# Nanobody against a bacterial thioredoxin-like fold protein: what each replacement did at the interface

Target, a bacterial thioredoxin-like fold domain-containing protein: MKIQIVSPEKDAVFQTVLRSVLLAIHELQIDATVDEITKLEEVTGFPVTTYPAVYIDSKLQCEGHSLTLTDAKHFIRKALQMKNGDQNE

Starting nanobody (VHH): EVQLVESGGGLVQAGESLRLSCAASGSLGSVLLAGWYRQPPGKQREGVAAIFADGDPAYAESVKGRFAISKANAKNTVYLQMNSLRPEDTAVYYCKVYTTRGSYWGQGTQVTVSS

Predicted starting complex, target first:
């Protein structure tokens, strides 16, 4: 699983999202890579215009607000279910 | 190739303490989160403690107040201080780190707490 957190600034909202994602993968015991996309030249490569944005396996999950641990777990579980569904389709 | 090596496990009596260490054998890159899991005999592996890059910890409810996680960044080492050990703390303890390059598991160290 690849998780990307996109923001031009490492502000307090970004740090809260990063913390929620990291705790979520730890508690769910997920093998994942977490990329912090904060360099301007990299950030502009993403189509989102509000930050921070969270992508899981190249799919946008949320943007423009903070993220709770509960919400991060929800998006991760949803991404695991969609992988299983995609294999069946 | 990076390997995580746990040490400090063993056999102790209830009420005693142990300190586990997890050291990387190579460069990990940027560590985002490091943590400990345990697998009790015949049970599923469960999270025990985690520490963020800034040193802020998180704990499972069952170990709060008894266990303390810490790290030494200069040594690429994560520690778990386990105090007031109980027989139910008996498990294989694993360290895991999340980095910008991926996640890595240790091979585990046995902790046995006798009554």
């Amino acid at each position: 699983m690849k998780i990307q957190i996109v923001s031009p600034e490492k502000d307090a909202v970004f740090q809260t999202v990063l913390r929620s994602v990291l705790l979520a993968i730890h508690e769910l015991q997920i093998d994942a890579t977490v990329d912090e996309i904060t360099k301007l030249e990299e950030v502009t490569g993403f189509p989102v215009t509000t930050y921070p944005a969270v992508y899981i396996d190249s799919k946008l999950q949320c943007e423009g607000h903070s993220l709770t641990l509960t919400d991060a777990k929800h998006f991760i579980r949803k991404a695991l279910q969609m992988k299983n569904g995609d294999q069946n389709e | 190739e990076v390997q995580l090596v746990e040490s400090g496990g063993g056999l102790v009596q209830a009420g005693e303490s142990l300190r586990l260490s997890c050291a990387a054998s190579g460069s990990l890159g940027s560590v985002l989160l490091a943590g400990w899991y345990r697998q009790p005999p015949g049970k599923q592996r469960e999270g025990v403690a985690a520490i963020f890059a800034d040193g802020d910890p998180a704990y499972a409810e069952s170990v709060k107040g008894r266990f303390a996680i810490s790290k030494a960044n200069a040594k690429n080492t994560v520690y778990l201080q386990m105090n007031s050990l109980r027989p139910e703390d008996t498990a294989v303890y694993y360290c895991k780190v999340y980095t910008t390059r991926g996640s890595y598991w240790g091979q585990g160290t046995q902790v046995t707490v006798s009554s």

## The site and the starting contacts

Numbering is sequential along each chain, not an antibody scheme. The poses and the effects on binding below are computed from modelled structures; nobody has tested them at the bench.

The site on the target combined one face of a helix, the loop after it and the strand that followed. The helix offered greasy side chains (L22, L23, I25) next to the basic R19 and H26. The loop brought Q29, I30 and D31, and the strand ran through A32, T33, V34 and D35.

In the starting nanobody, L32 and L33 of CDR1 lay on L22, with L32 also reaching V34 and L33 reaching H26. In CDR2, A50 sat against H26, F52 covered R19, L22 and L23, and D56 formed a salt bridge with R19. In CDR3, K96 paired with D31, and Y98 lay against I25 and H26. Framework residues Y37, R45 and W105 added hydrogen bonds to H26, Q29 and D31. Each mutant below was built on the working design of the moment, so try guessing before reading on.

## CDR3 across the loop and strand

The first mutant was K96F/T100N/G102T. K96 had made a salt bridge with the target's D31 and a side-chain hydrogen bond to the backbone of I30, while T100 and G102 only grazed the strand. It scored far below the starting design, which stayed the working design. The model found no placement it could trust, so there were no new contacts to read. Phenylalanine cannot replace a positive charge opposite D31, which may be part of the reason.

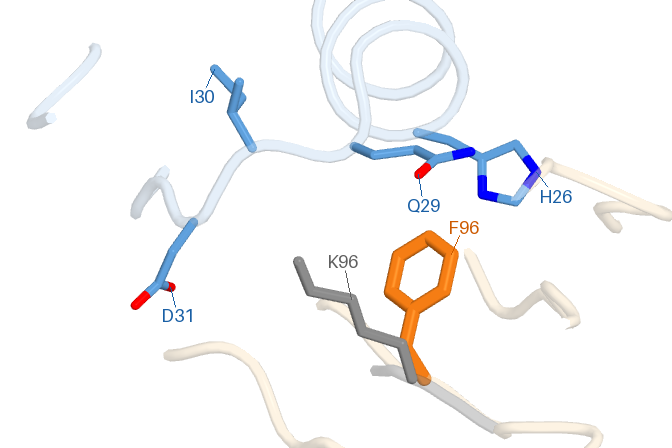
K96F near target residues H26, Q29, I30 and D31, with the old side chain in gray, the new one in orange and the target in blue. Dashes in these pictures mark polar contacts in a single prediction; the description keeps to bonds found in a majority of the models.

Next came L32F/G35R/K96R. L32 had rested on L22 and V34, G35 had sat close to H26 with little contact, and K96 had its D31 pairing. This mutant was far less likely to bind, by the model, and was dropped. Its pose was unreliable too. Arginine kept the charge at 96, so charge loss cannot be the explanation here; the large side chain brought in at 35 may have crowded the interface.

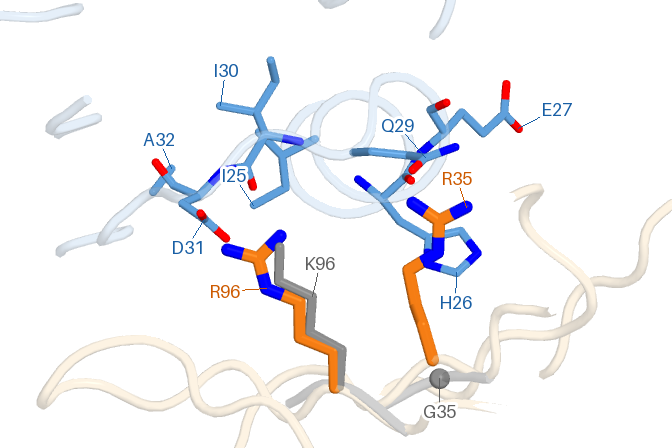
K96R and G35R laid onto the earlier design's pose, near target residues H26, Q29, I30 and D31.

A50S/Y98N/G102N changed a small residue against H26, a tyrosine and a glycine grazing A32 and T33. The tyrosine had lain on I25 and H26, its side chain hydrogen bonding to the backbones of I25 and I30. Predicted binding was greatly reduced, and the working design was kept. Again no dependable pose emerged. Asparagine is smaller and more polar than tyrosine, a plausible handicap beside I25, though three replacements came together.

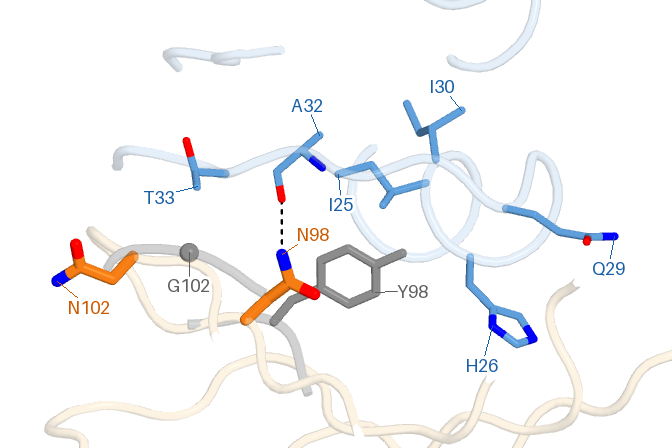
Y98N and G102N near target residues I25, H26, I30, A32 and T33.

## CDR2 on the helix and the tip of CDR3

F52L/S103A trimmed the phenylalanine covering R19, L22 and L23, along with a serine that brushed D31 and A32. The mutant underperformed the working design in silico, though this time the pose held. L52 still touched R19 and L23 but no longer L22, and A103 had no steady contact. L33 and A58 both picked up L23. The smaller side chain probably covered less of the helix, but S103A may have contributed.

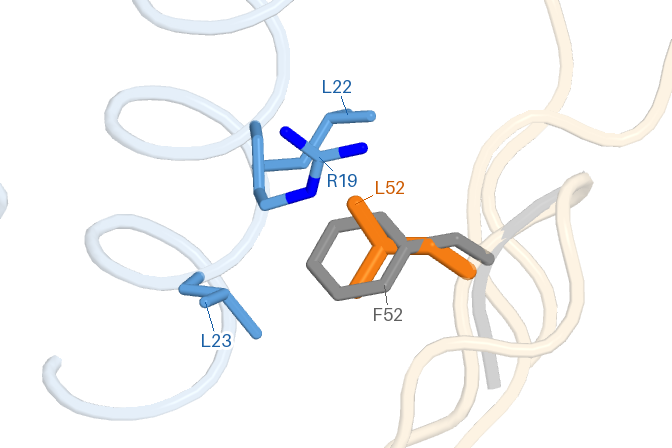
F52L near target residues R19, L22 and L23.

T100A was a single replacement at the CDR3 tip, where T100 lightly touched T33, V34 and D35. Predicted binding was essentially unchanged, so the working design stayed as it was. A100 still grazed T33 and V34. The threonine side chain had been doing little there, which would explain why its loss hardly registered.

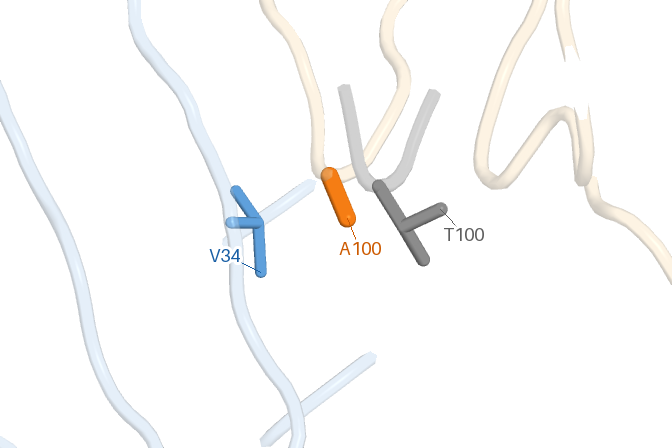
T100A near target residue V34.

D56E/T100D/G102P lengthened the acid paired with R19, put an acid at the lightly engaged tip and replaced the glycine grazing A32 and T33. The modelled interface improved by a large margin, and all three replacements were carried forward. E56 kept the salt bridge with R19, P102 settled on T33, and T99 and D100 each formed a backbone-to-backbone hydrogen bond with V34. The costs were the hydrogen bonds from Y37 to the H26 backbone, from K96 to the I30 backbone and from W105 to D31. D100 also sat close to D35, a like charge. The closer strand contact may have outweighed all this, but the gain belongs to the trio.

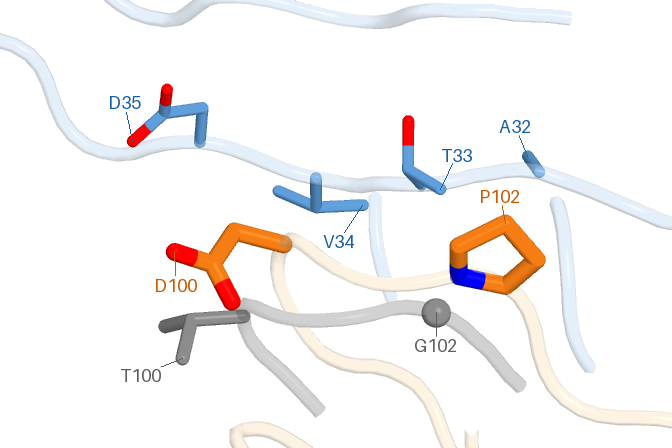
T100D and G102P near target residues A32, T33, V34 and D35.

## Y98 and its neighbours

Y98W/D100T was built on that new working design. Y98 still lay on I25 and H26 and hydrogen bonded to the backbones of I25 and I30, while D100 had its backbone bond to V34 and packed on D35. The mutant scored far below the working design and was discarded. No pose could be relied on. Tryptophan is bulkier than tyrosine and may not have fitted, but D100T clouds the reading.

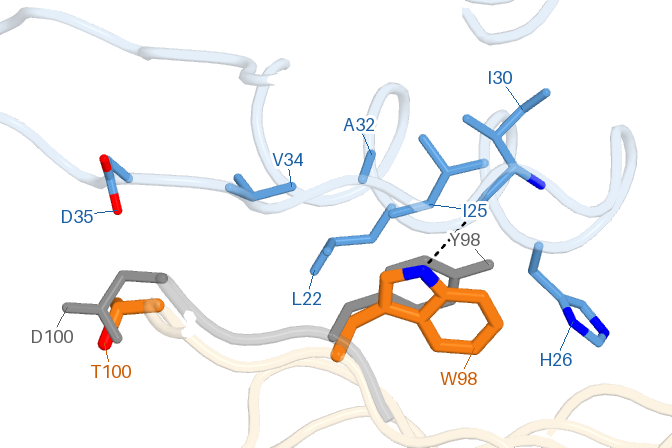
Y98W and D100T near target residues I25, H26, I30, V34 and D35.

A58M/Y98D paired a longer side chain near L23, which A58 had only skimmed, with an acid in place of the same tyrosine. By the model it was much less likely to bind, and the working design stood. The predicted placement was again uncertain. A negative charge beside greasy I25 is a reasonable suspect, with A58M not excluded.

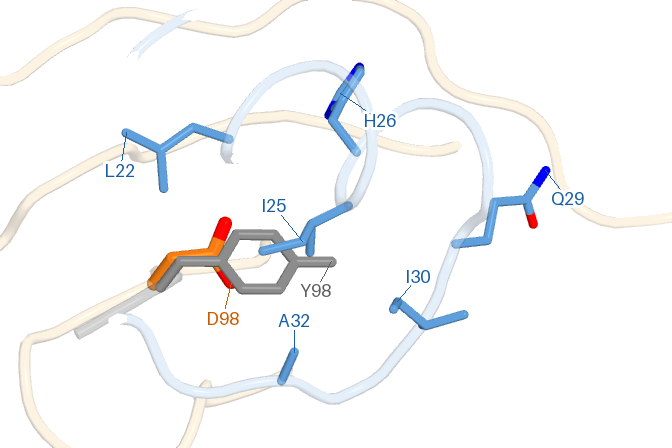
Y98D near target residues L22, I25, H26 and I30.

F52I/Y98F altered the phenylalanine on R19, L22 and L23 and took only the hydroxyl from Y98. Even so, predicted binding fell drastically, and neither replacement was kept. With no trustworthy pose and two positions changed, the contacts do not explain why so modest a pair did so badly.

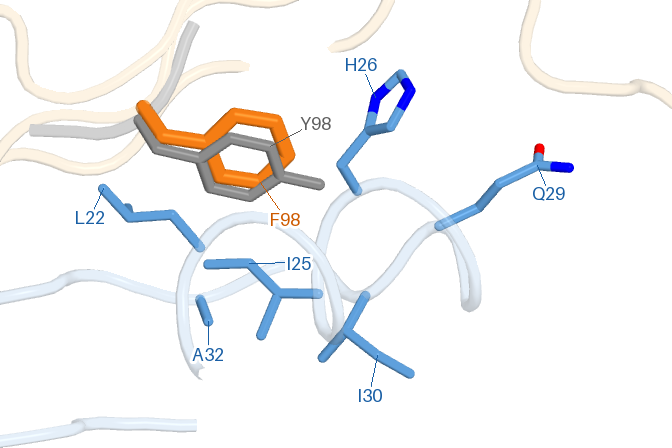
Y98F laid onto the earlier design's pose, near target residues L22, I25, H26 and I30.

F52I/D54R/T99I combined the same isoleucine with a charge reversal at D54, which had paired with R19, and a greasier residue at T99, whose backbone bonded to V34. The modelled interface deteriorated severely, and the working design was unchanged. No firm contacts could be assigned. Arginine at 54 would have faced the target's own R19, so repulsion between like charges is a likely contributor.

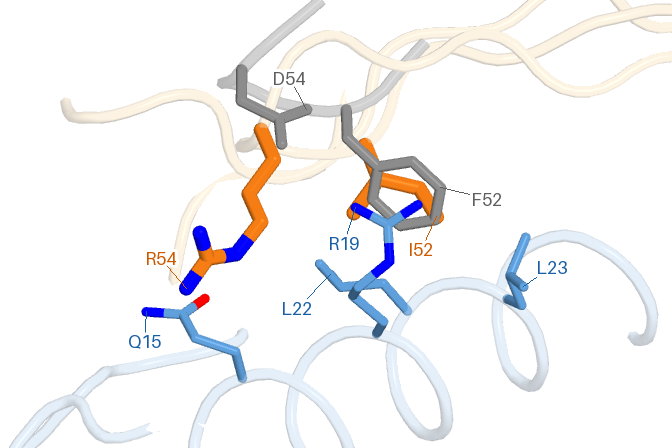
F52I and D54R laid onto the earlier design's pose, near target residues Q15, R19, L22 and L23.

Y98S tested the tyrosine position alone. It too scored far below the working design and was set aside, and its pose was not credible. Here the loss can be traced to position 98 itself. Serine is small and polar, so it probably could not cover the greasy surface around I25.

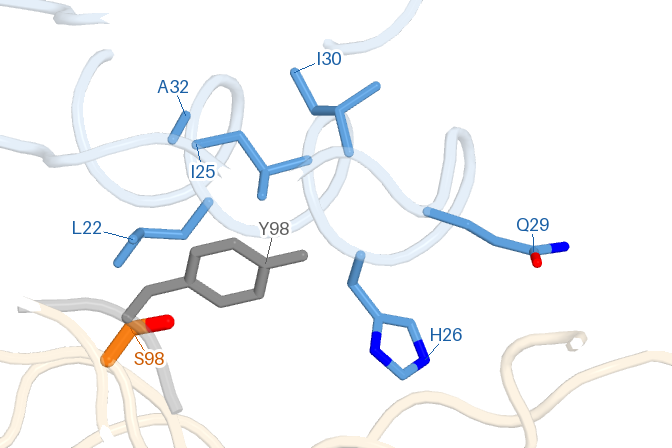
Y98S near target residues L22, I25, H26 and I30.

L32F/A50V/T99V touched three contact positions: L32 on L22 and V34, A50 on H26, and T99 with its backbone bond to V34. This mutant vastly underperformed in silico, and nothing was carried forward. The model offered no secure pose. The replacements at 32 and 50 both added bulk at positions already in contact, which may have forced the chains apart.

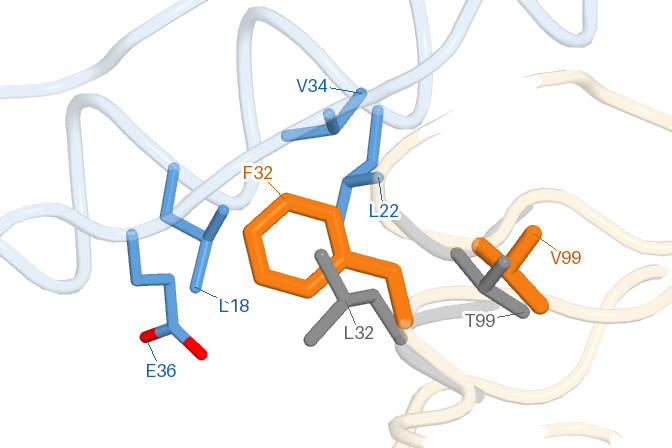
L32F and T99V laid onto the earlier design's pose, near target residues L18, L22, V34 and E36.

## D100 at the strand, D54 at the helix

D100G removed the side chain that packed on D35 and left the backbone bond to V34 in question. Predicted binding was far weaker, and D100 stayed. G100 did keep its bond to V34, and Y37, A58 and Y98 gained contacts. However, L32 lost V34, and K96 lost its salt bridge with D31. Glycine's flexibility may have loosened the loop, though the contacts only partly account for so large a drop.

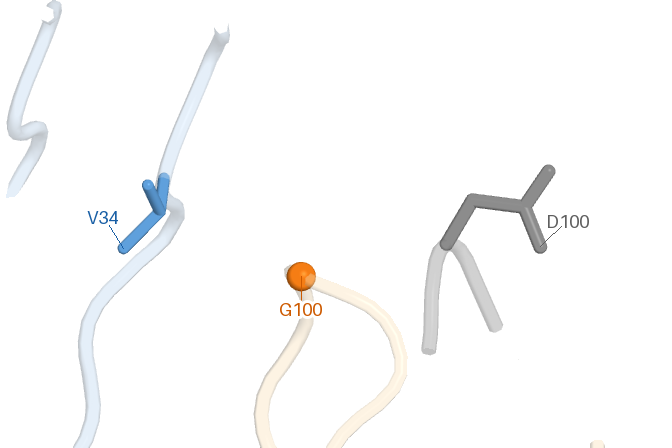
D100G near target residue V34, with the old binder laid onto the new pose.

D54W swapped an acid that formed a salt bridge with R19 for a large aromatic. The mutant outperformed the working design in silico, and W54 was carried forward. The tryptophan packed on Q15, L18, R19 and L22. Its broad surface probably made up for the lost charge pair, especially as E56 still held R19.

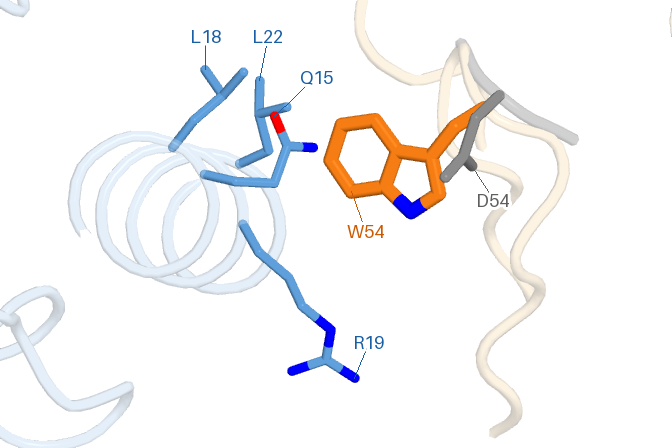
D54W near target residues Q15, L18, R19 and L22.

F52I/E56D/D100I changed the phenylalanine on the helix, the glutamate paired with R19 and the aspartate at the strand. It was far less likely to bind, by the model, and the working design remained in place. No pose was clear enough to interpret. Isoleucine at 100 gave up a polar side chain near the strand, but the three replacements cannot be separated.

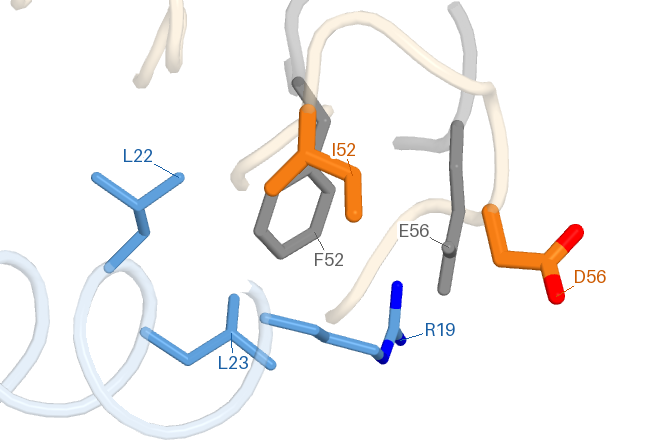
F52I and E56D near target residues R19, L22 and L23.

## Positions 52 and 98 together, and the outer contacts

F52L/Y98V shortened two aromatics at once: F52 on R19, L22 and L23, and Y98 on I25, with its bonds to the backbones of I25 and I30. The modelled interface improved, and both replacements joined the working design. L52 kept L22 and L23, V98 packed on L22, I25 and V34, and L33 gained L23. R45 no longer packed on Q29, and W54 let go of L22. Valine is compact and nonpolar, which may suit this greasy pocket better than a polar or bulkier residue, but the pair shares the credit.

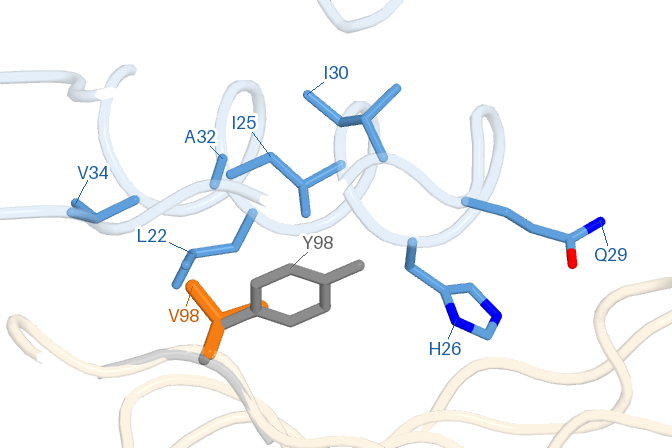
Y98V near target residues L22, I25, H26, I30 and V34.

T99A/R101Y trimmed the threonine whose backbone bonded to V34 and replaced an arginine that only skimmed T33. The two designs scored about the same, and the working design was retained. A99 kept the backbone bond and Y101 skimmed T33 just as lightly, so neither side chain seemed to matter much.

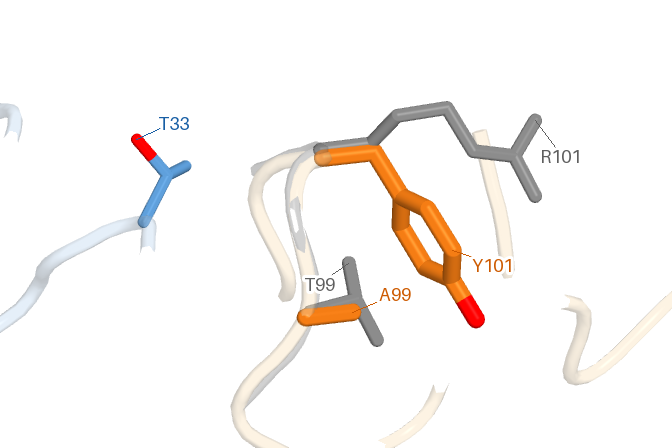
T99A and R101Y near target residue T33.

W54D/R101F returned the acid to position 54, where W54 now packed on L18 and R19, and put another aromatic at 101. Predicted binding was sharply reduced, so W54 stayed. No usable pose came out of it. Losing the tryptophan's broad surface is the likelier cause, though R101F was not tested alone.

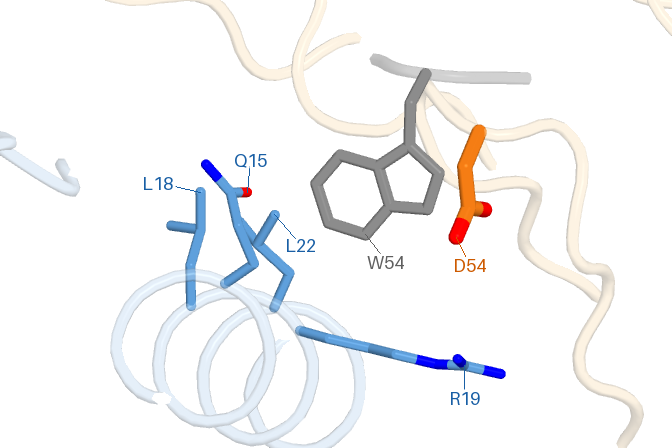
W54D near target residues Q15, L18, R19 and L22.

E56D/D100T shortened the glutamate bridging to R19 and removed the aspartate's like charge near D35. It scored below the working design, though not catastrophically, and neither replacement was kept. D56 only grazed R19, without the salt bridge, while T100 packed on D35 and L52 traded L23 for R19. The shorter acid probably reached R19 less well in this setting, but D100T may share the blame.

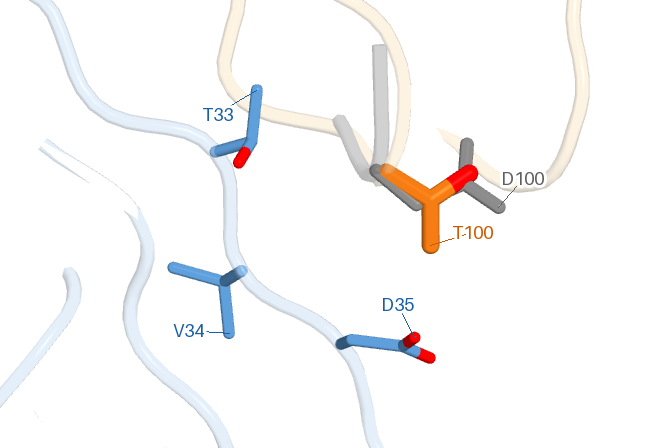
D100T near target residues T33, V34 and D35.

The overall best was therefore the design with F52L, D54W, D56E, Y98V, T100D and G102P, predicted to be far better than the start: EVQLVESGGGLVQAGESLRLSCAASGSLGSVLLAGWYRQPPGKQREGVAAILAWGEPAYAESVKGRFAISKANAKNTVYLQMNSLRPEDTAVYYCKVVTDRPSYWGQGTQVTVSS

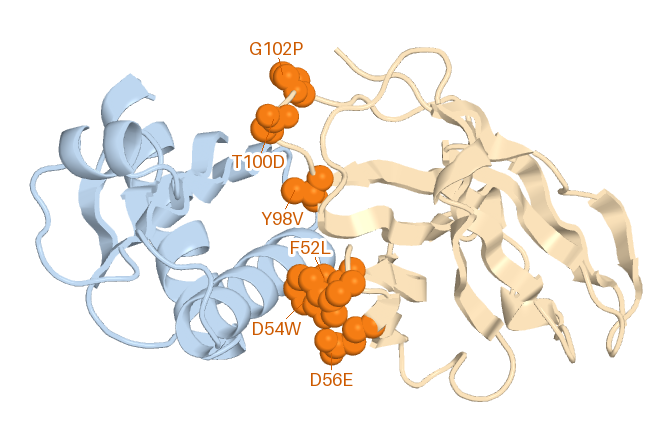
The whole final complex, with the target in pale blue, the binder in pale orange and the side chains that differ from the start as orange spheres.

## What this target wants from a binder

The predictions favor a greasy centre with charge pairs at its edges. L32, L33 and L52 covered L22 with help from L23, V34 and H26, and A50 stayed small against H26. Phenylalanine at 32, serine or valine at 50 and isoleucine at 52 appeared only in mutants that did much worse, always with other replacements.

Position 98 was the most sensitive. Serine alone was enough to ruin the prediction, and asparagine, aspartate, tryptophan and phenylalanine failed in company. Compact, nonpolar valine was favored, though only alongside F52L.

Over the helix, a broad aromatic at 54 was favored on its own evidence, and a glutamate at 56 suited R19. A positive charge at 54 is best avoided beside that arginine. At the loop, K96 facing D31 is worth keeping, since both alternatives failed in groups.

Along the strand, the backbone bonds from CDR3 to V34 mattered more than the side chain at 99, where alanine was tolerated. Aspartate at 100 and proline at 102 arrived together with E56, so their separate shares are unknown. Glycine at 100 is a clear thing to avoid in this context, even though alanine was harmless there in the starting design. That contrast is a useful reminder to retest a position once its surroundings have changed.